# A nanobody against the gene 1.2 protein of phage T3

The target was the gene 1.2 protein of Enterobacteria phage T3.

Target sequence: MMMGRIYSGNLNDYKDAVARLQEDHDVTVKMESFSYENPAKMCRSCGEVLSVFTRSGHLVASRTFEHSDSDVQINAQTAWLRKVHSELKHWK

Starting nanobody, numbered sequentially: QLQLVESGGGLVQAGGSMRLSCAASGTGFLVVMGWHRQAPGKQRELVAKIILEKPYYDDSVKGRFTISRDNTKNTVYLQMNSLKVEDTAVYYCAARRLFESGKTYWGQGTQVTVSS

Folding the sequences together gives this model.
């Protein structure tokens, strides 16, 4: 459950990075949040998996961003999305 | 760790057709796959490339050549129609992955000879 998460970083920059990548390169960005209790480690793990797919649904790139449940660090995600965008733009 | 294996080259008469294939071994999505060619005494030049799913062609081959890819097999194809003697060259498969600072992987090349 994602309720109670606190986002750190610039949400508008994140949204812009997603939109630019999707529009400029005709791809789809998906983000899936996860969290779980790990009794063996006596701690909670959480994060997001960001994935970029082609128009036809093939996985181009994916990266997991792990963080504490109370502090979602979206600036690193934004930087990654911008790097993917830049790499794809460079080849045109 | 990425190997490109080309096939399909040979001798063909002008006006004929030929299909080149290049299978990639290795892991990771290939964001760019394509074909370059080198004729005797000339520099290697781009023929066609596919970036993600979008094809791009050198003007000299537009309308005659078609590039395509099969992502499930990590294979790129070049269908060459209406071949001309000036298309004679060694054709090289090329591929690139994300986040490798622009590294290009090359195949060994396959000879295409177009006779009049």
């Amino acid at each position: 459950m994602m309720m109670g998460r606190i986002y750190s970083g610039n949400l508008n920059d994140y949204k812009d990075a997603v939109a630019r990548l999707q529009e400029d390169h005709d791809v789809t960005v998906k983000m899936e949040s996860f969290s779980y209790e790990n009794p063996a480690k006596m701690c909670r793990s959480c994060g997001e998996v960001l994935s970029v797919f082609t128009r036809s649904g093939h996985l181009v790139a994916s990266r997991t961003f792990e963080h504490s449940d109370s502090d979602v660090q979206i600036n690193a995600q934004t930087a990654w999305l911008r790097k993917v965008h830049s790499e794809l733009k460079h080849w045109k | 760790q990425l190997q490109l294996v080309e096939s399909g080259g040979g001798l063909v008469q002008a006006g004929g057709s030929m299909r080149l294939s290049c299978a990639a071994s290795g892991t990771g999505f290939l964001v760019v796959m394509g074909w370059h060619r080198q004729a005797p005494g000339k520099q290697r030049e781009l023929v066609a490339k596919i970036i993600l799913e979008k094809p791009y062609y050198d003007d000299s081959v537009k309308g005659r050549f078609t590039i395509s890819r099969d992502n499930t097999k990590n294979t790129v194809y070049l269908q060459m129609n209406s071949l001309k003697v000036e298309d004679t060259a060694v054709y090289y498969c090329a591929a690139r992955r994300l986040f490798e600072s622009g590294k290009t992987y090359w195949g060994q090349g396959t000879q295409v000879t177009v006779s009049s």

All structures and binding effects described here came from computation, not measurement.

## Contacts with target W91 and V60

Round 1 made the replacement R96->F in the binder's CDR3, where arginine lay against target W91. The modelled interaction got stronger, and this variant became the working design. Phenylalanine kept the same partner, which suggested that a neutral aromatic ring suited the tryptophan better than a flexible, charged chain.

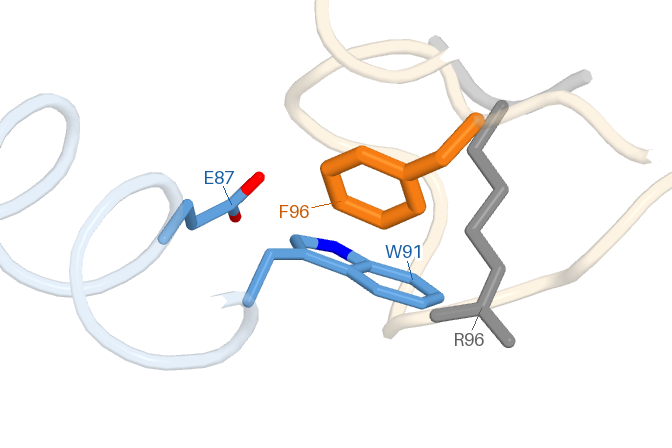
R96->F beside target E87 and W91, with the old side chain gray, the new one orange and target residues blue. Dashes in these pictures mark polar contacts in a single prediction; a bond that most other predictions lack is treated as absent in the text.

Round 2 tried F29->Y in CDR1, at a ring that touched target T54 and V60. The variant ranked higher and was carried forward. Tyrosine rested on V60 alone and showed no new hydrogen bond to the target, so the contacts did not explain the gain.

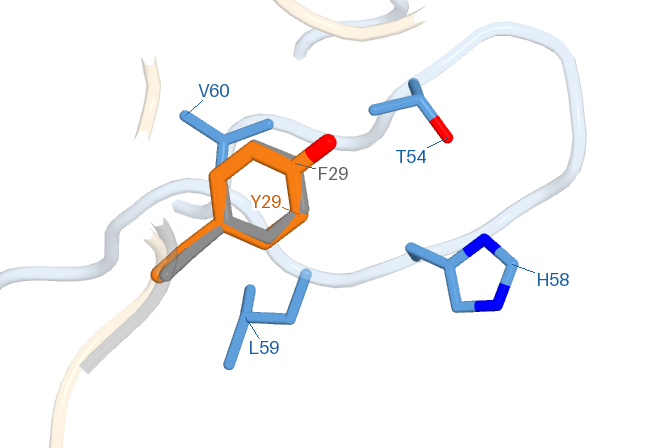
F29->Y with target T54, H58, L59 and V60.

Round 3 combined V32->Y/I51->V, in CDR1 and CDR2. Both old residues met target W91, and I51 also reached target K92. The pair ranked lower and was dropped. Y32 still touched W91, but V51 only grazed target L88 and W91. Shortening residue 51 may have loosened the fit, although neither replacement was tested alone.

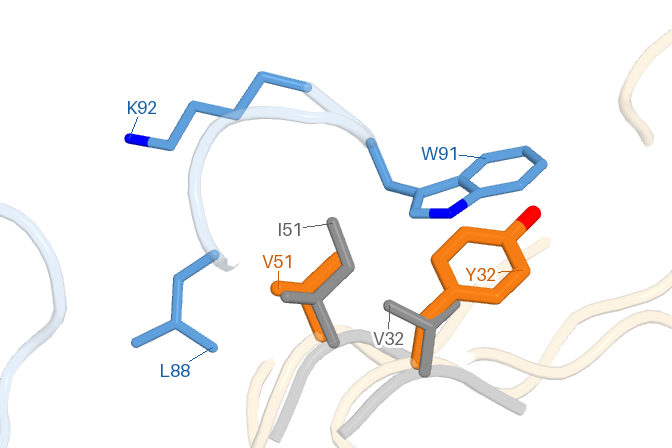
V32->Y/I51->V near target L88, W91 and K92.

## CDR2 and the target loop around T54

In round 4, Y29->F/E53->D altered the ring on target V60 and a CDR2 glutamate that hydrogen-bonded to target T54 and S56. The modelled interaction became much weaker. F29 touched target T54, L59 and V60, while D53 bonded to S56 but no longer to T54. Binder K49 and I51 also lost their hold on target W91. Aspartate was perhaps too short, though undoing round 2 probably contributed as well.

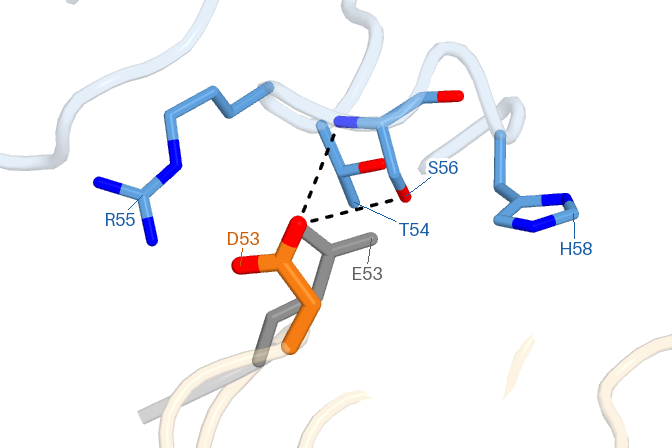
E53->D with target T54, R55, S56 and H58.

Round 5 tested Y29->F/L52->S. Both old side chains touched target V60, and L52, in CDR2, also met target L88. This design ranked far lower. F29 lay against target T54 and H58, and S52 against T54, leaving neither on V60. Losing leucine's hydrophobic contacts was a plausible cost, alongside the return to F29.

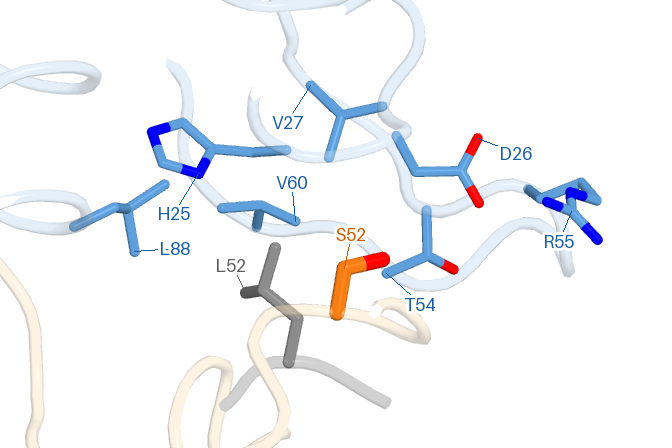
L52->S among target H25, D26, V27, T54, R55, V60 and L88.

Round 6 made only E53->Q, at the glutamate bonded to target T54 and S56. The result was a much weaker modelled interaction. Glutamine bonded to S56 and the backbone of target R55, but touched T54 without bonding to it. Both aspartate and glutamine had lost that bond, suggesting that the site needed glutamate's length and charge together.

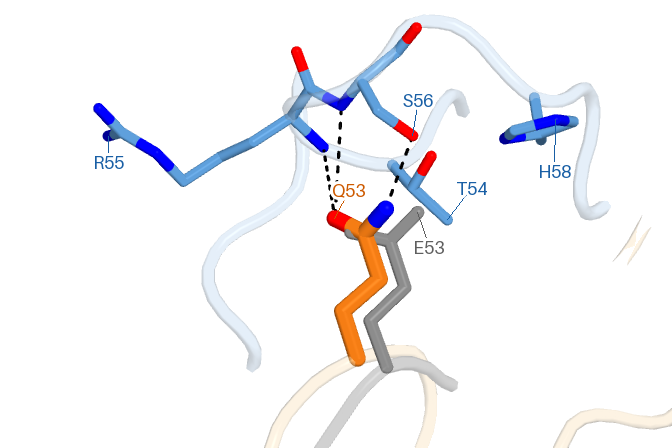
E53->Q beside target T54, R55, S56 and H58.

## The target's C-terminal helix

The working design still carried just R96->F/F29->Y when round 7 introduced F99->N. This CDR3 phenylalanine lay against target W80, K83 and V84, and its backbone bonded to target E87. The variant ranked far lower. Asparagine preserved only the backbone bond, probably because a small polar amide could not cover the nonpolar surface that the ring had buried.

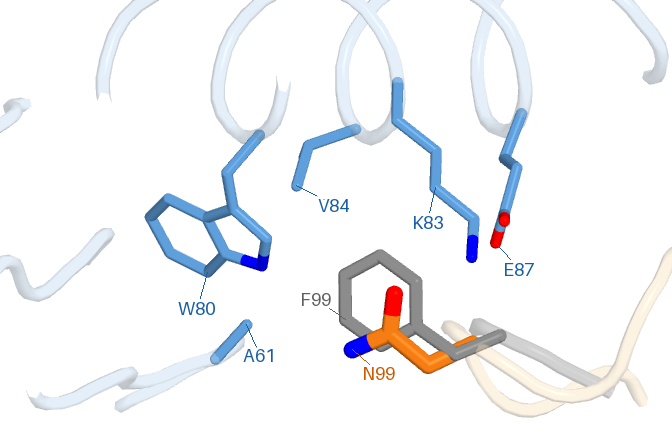
F99->N with target A61, W80, K83, V84 and E87.

Round 8 tried L98->H at the neighboring CDR3 leucine, which leaned on target E87. The modelled interaction weakened sharply. No reliable bound arrangement emerged, so the structural cause remained unknown.

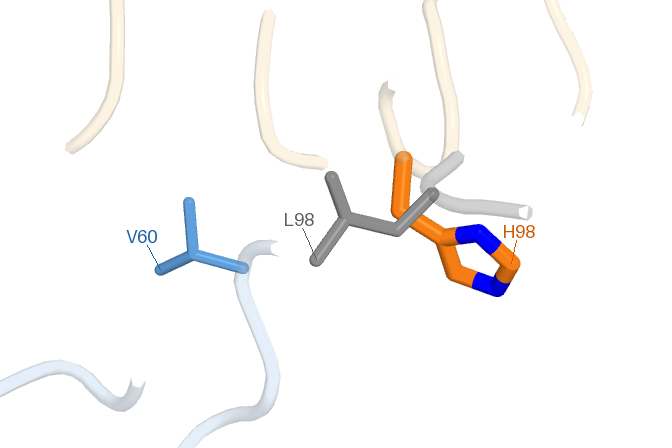
L98->H near target V60, with the old binder overlaid on the new pose.

In round 9, F96->T replaced a ring that by then touched target E87 as well as W91. The design ranked lower. Threonine retained contact with W91 only, and its small branched side chain likely offered the indole less surface.

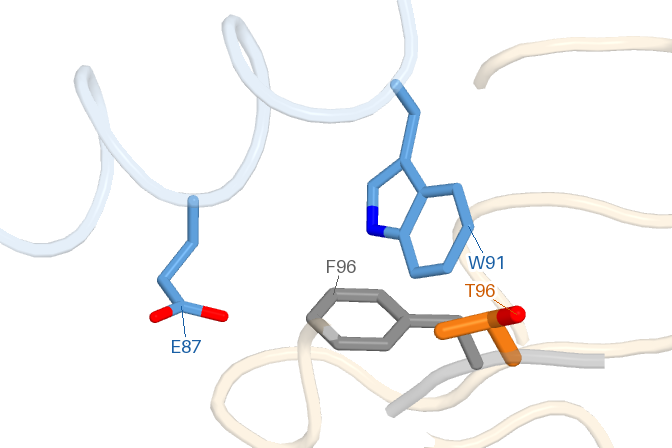
F96->T beside target E87 and W91.

Round 10 paired K49->Y/R97->T. The CDR2 lysine hydrogen-bonded to the backbone of target W91, whereas the CDR3 arginine merely brushed target E87. Together they ranked far lower. Y49 touched W91 without the bond, T97 found no steady partner, and binder F99 came away from target W80, K83 and V84. The lost bond and lost packing could both have mattered, but neither replacement could be singled out.

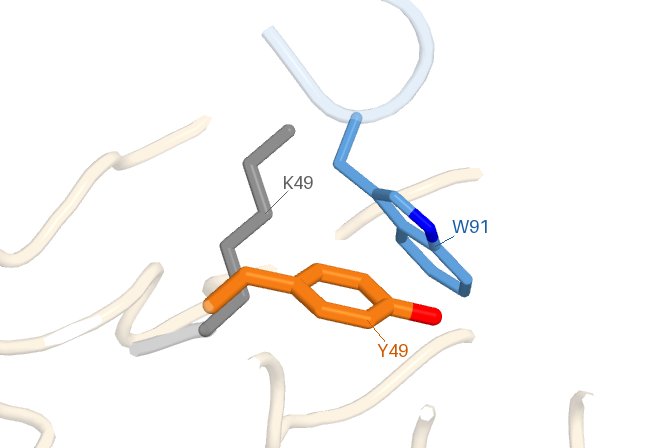
K49->Y beside target W91.

Round 11 returned to the leucine on target E87 with L98->R. The modelled interaction was far weaker. Although arginine can pair with glutamate, the prediction gave no dependable placement, and so no evidence for a salt bridge or for the cause of the loss.

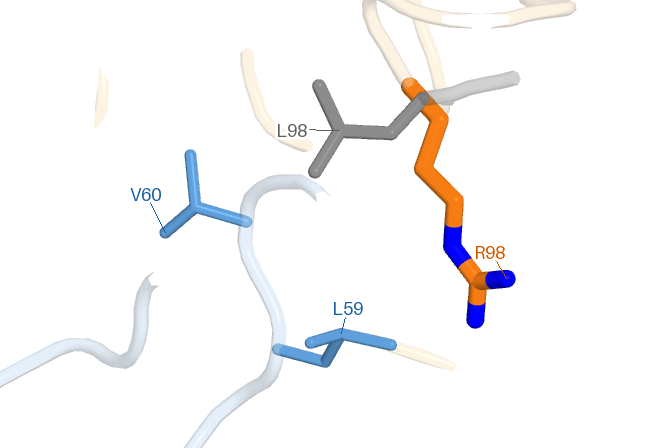
L98->R near target L59 and V60, with the old binder overlaid on the new pose.

Round 12 tested F96->E at the ring lying on target E87 and W91. It ranked far lower than the working design. Glutamate touched and hydrogen-bonded to target H90 and W91, but those bonds may not have repaid the cost of stripping water from a carboxylate, especially near the acidic E87.

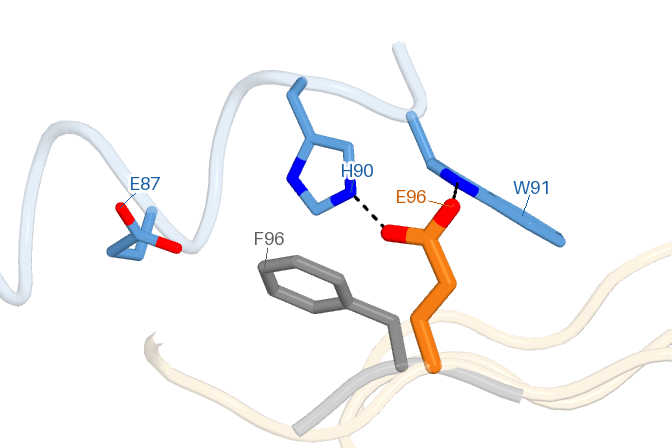
F96->E with target E87, H90 and W91.

Round 13 combined F96->H/L98->W. Both old residues touched target E87, and F96 also met target W91. The modelled interaction grew stronger, and both replacements entered the working design. H96 stayed on W91, while W98 spanned target V60, A61, V84, E87 and L88 and hydrogen-bonded to the V60 backbone. An indole bridging strand and helix offered a plausible explanation, but the gain could be assigned only to the pair.

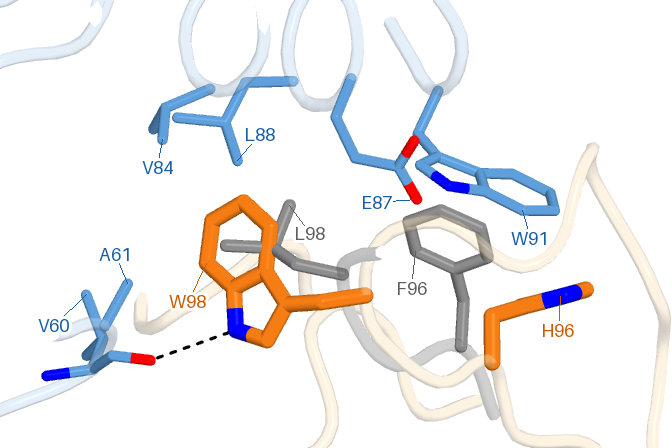
F96->H/L98->W among target V60, A61, V84, E87, L88 and W91.

## Side chains around target W91

Round 14 made H96->Q at the histidine resting on target W91. This ranked lower, and histidine stayed. Glutamine also touched W91, hinting that polarity and similar reach could not substitute for an aromatic ring.

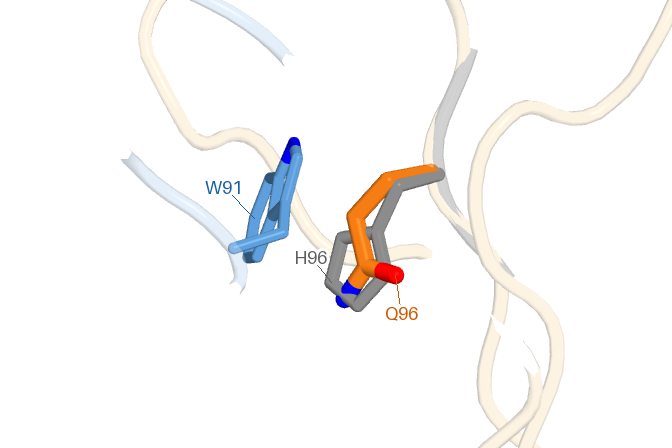
H96->Q beside target W91.

Round 15 tried V31->Y in CDR1, where valine only skimmed target E87, L88 and W91. The ranking was essentially unchanged, and valine was retained. Tyrosine pressed against all three and hydrogen-bonded to E87 and W91. However, binder W98 lost its packing against target V60, and binder K54 its packing against target D26, which may have cancelled the benefit.

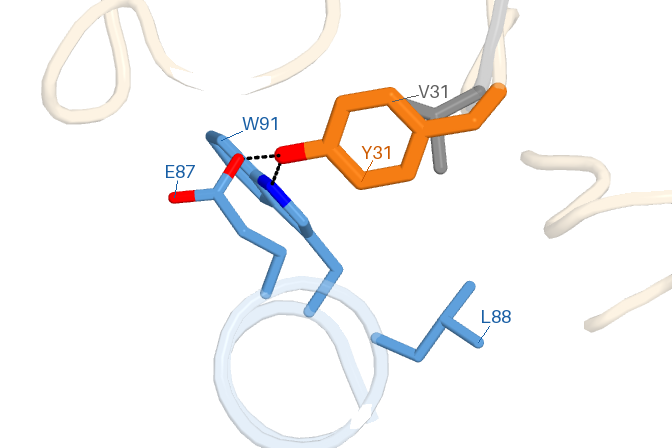
V31->Y with target E87, L88 and W91.

In round 16, H96->L again replaced the ring on target W91. The modelled interaction got much weaker. Leucine scarcely reached W91 and the nanobody shifted, separating its Y29 from target V60 and its I51 from target W91 and K92. Hydrophobicity alone was apparently insufficient at position 96.

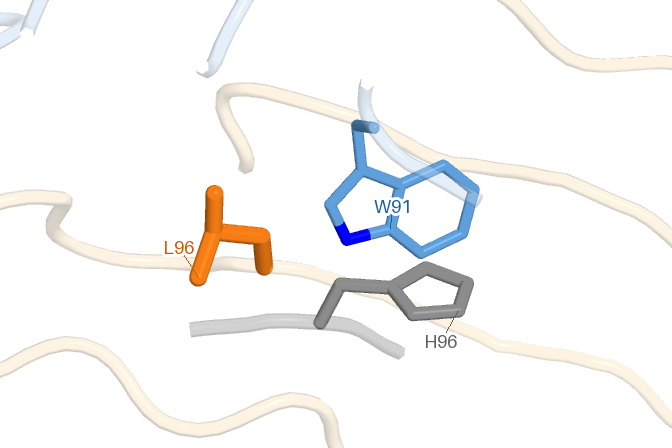
H96->L beside target W91.

## The interface as a whole

The best design was that of round 13, which differed from the start by F29->Y/R96->H/L98->W and ranked far higher than it.

Final sequence: QLQLVESGGGLVQAGGSMRLSCAASGTGYLVVMGWHRQAPGKQRELVAKIILEKPYYDDSVKGRFTISRDNTKNTVYLQMNSLKVEDTAVYYCAAHRWFESGKTYWGQGTQVTVSS

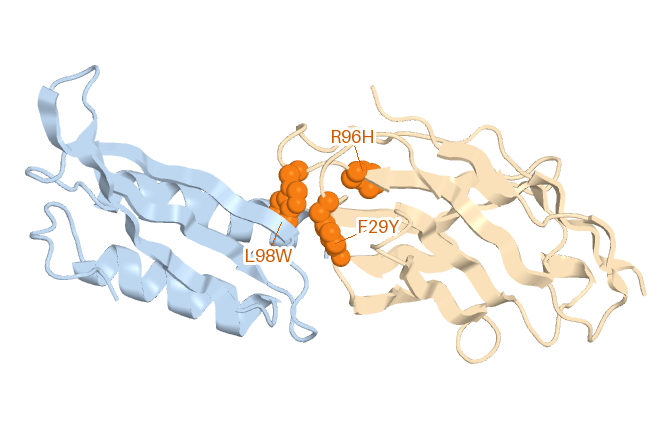
The final complex, with the target pale blue, the binder pale orange and the side chains that differ from the start as orange spheres.

The predictions favored an aromatic CDR3: histidine or phenylalanine at 96 against target W91, tryptophan at 98 between the target's strand and helix, and phenylalanine at 99 on target K83, V84 and E87. The gain with W98 was seen only together with H96. In CDR1 they preferred tyrosine at 29 on target V60, and in CDR2 glutamate at 53, bonded to both target T54 and S56. Paired replacements gave less direct support for keeping binder K49 bonded to the backbone of target W91, and for aliphatic side chains at binder positions 32, 51 and 52.

They disfavored nonaromatic residues at binder position 96, especially glutamate and leucine, as well as histidine or arginine at 98, asparagine at 99 and glutamine at 53. Extra hydrogen bonds alone did not ensure a stronger modelled interaction. What the predictions favored was broad aromatic cover of the target helix, with the CDR2 hydrogen bonds left intact.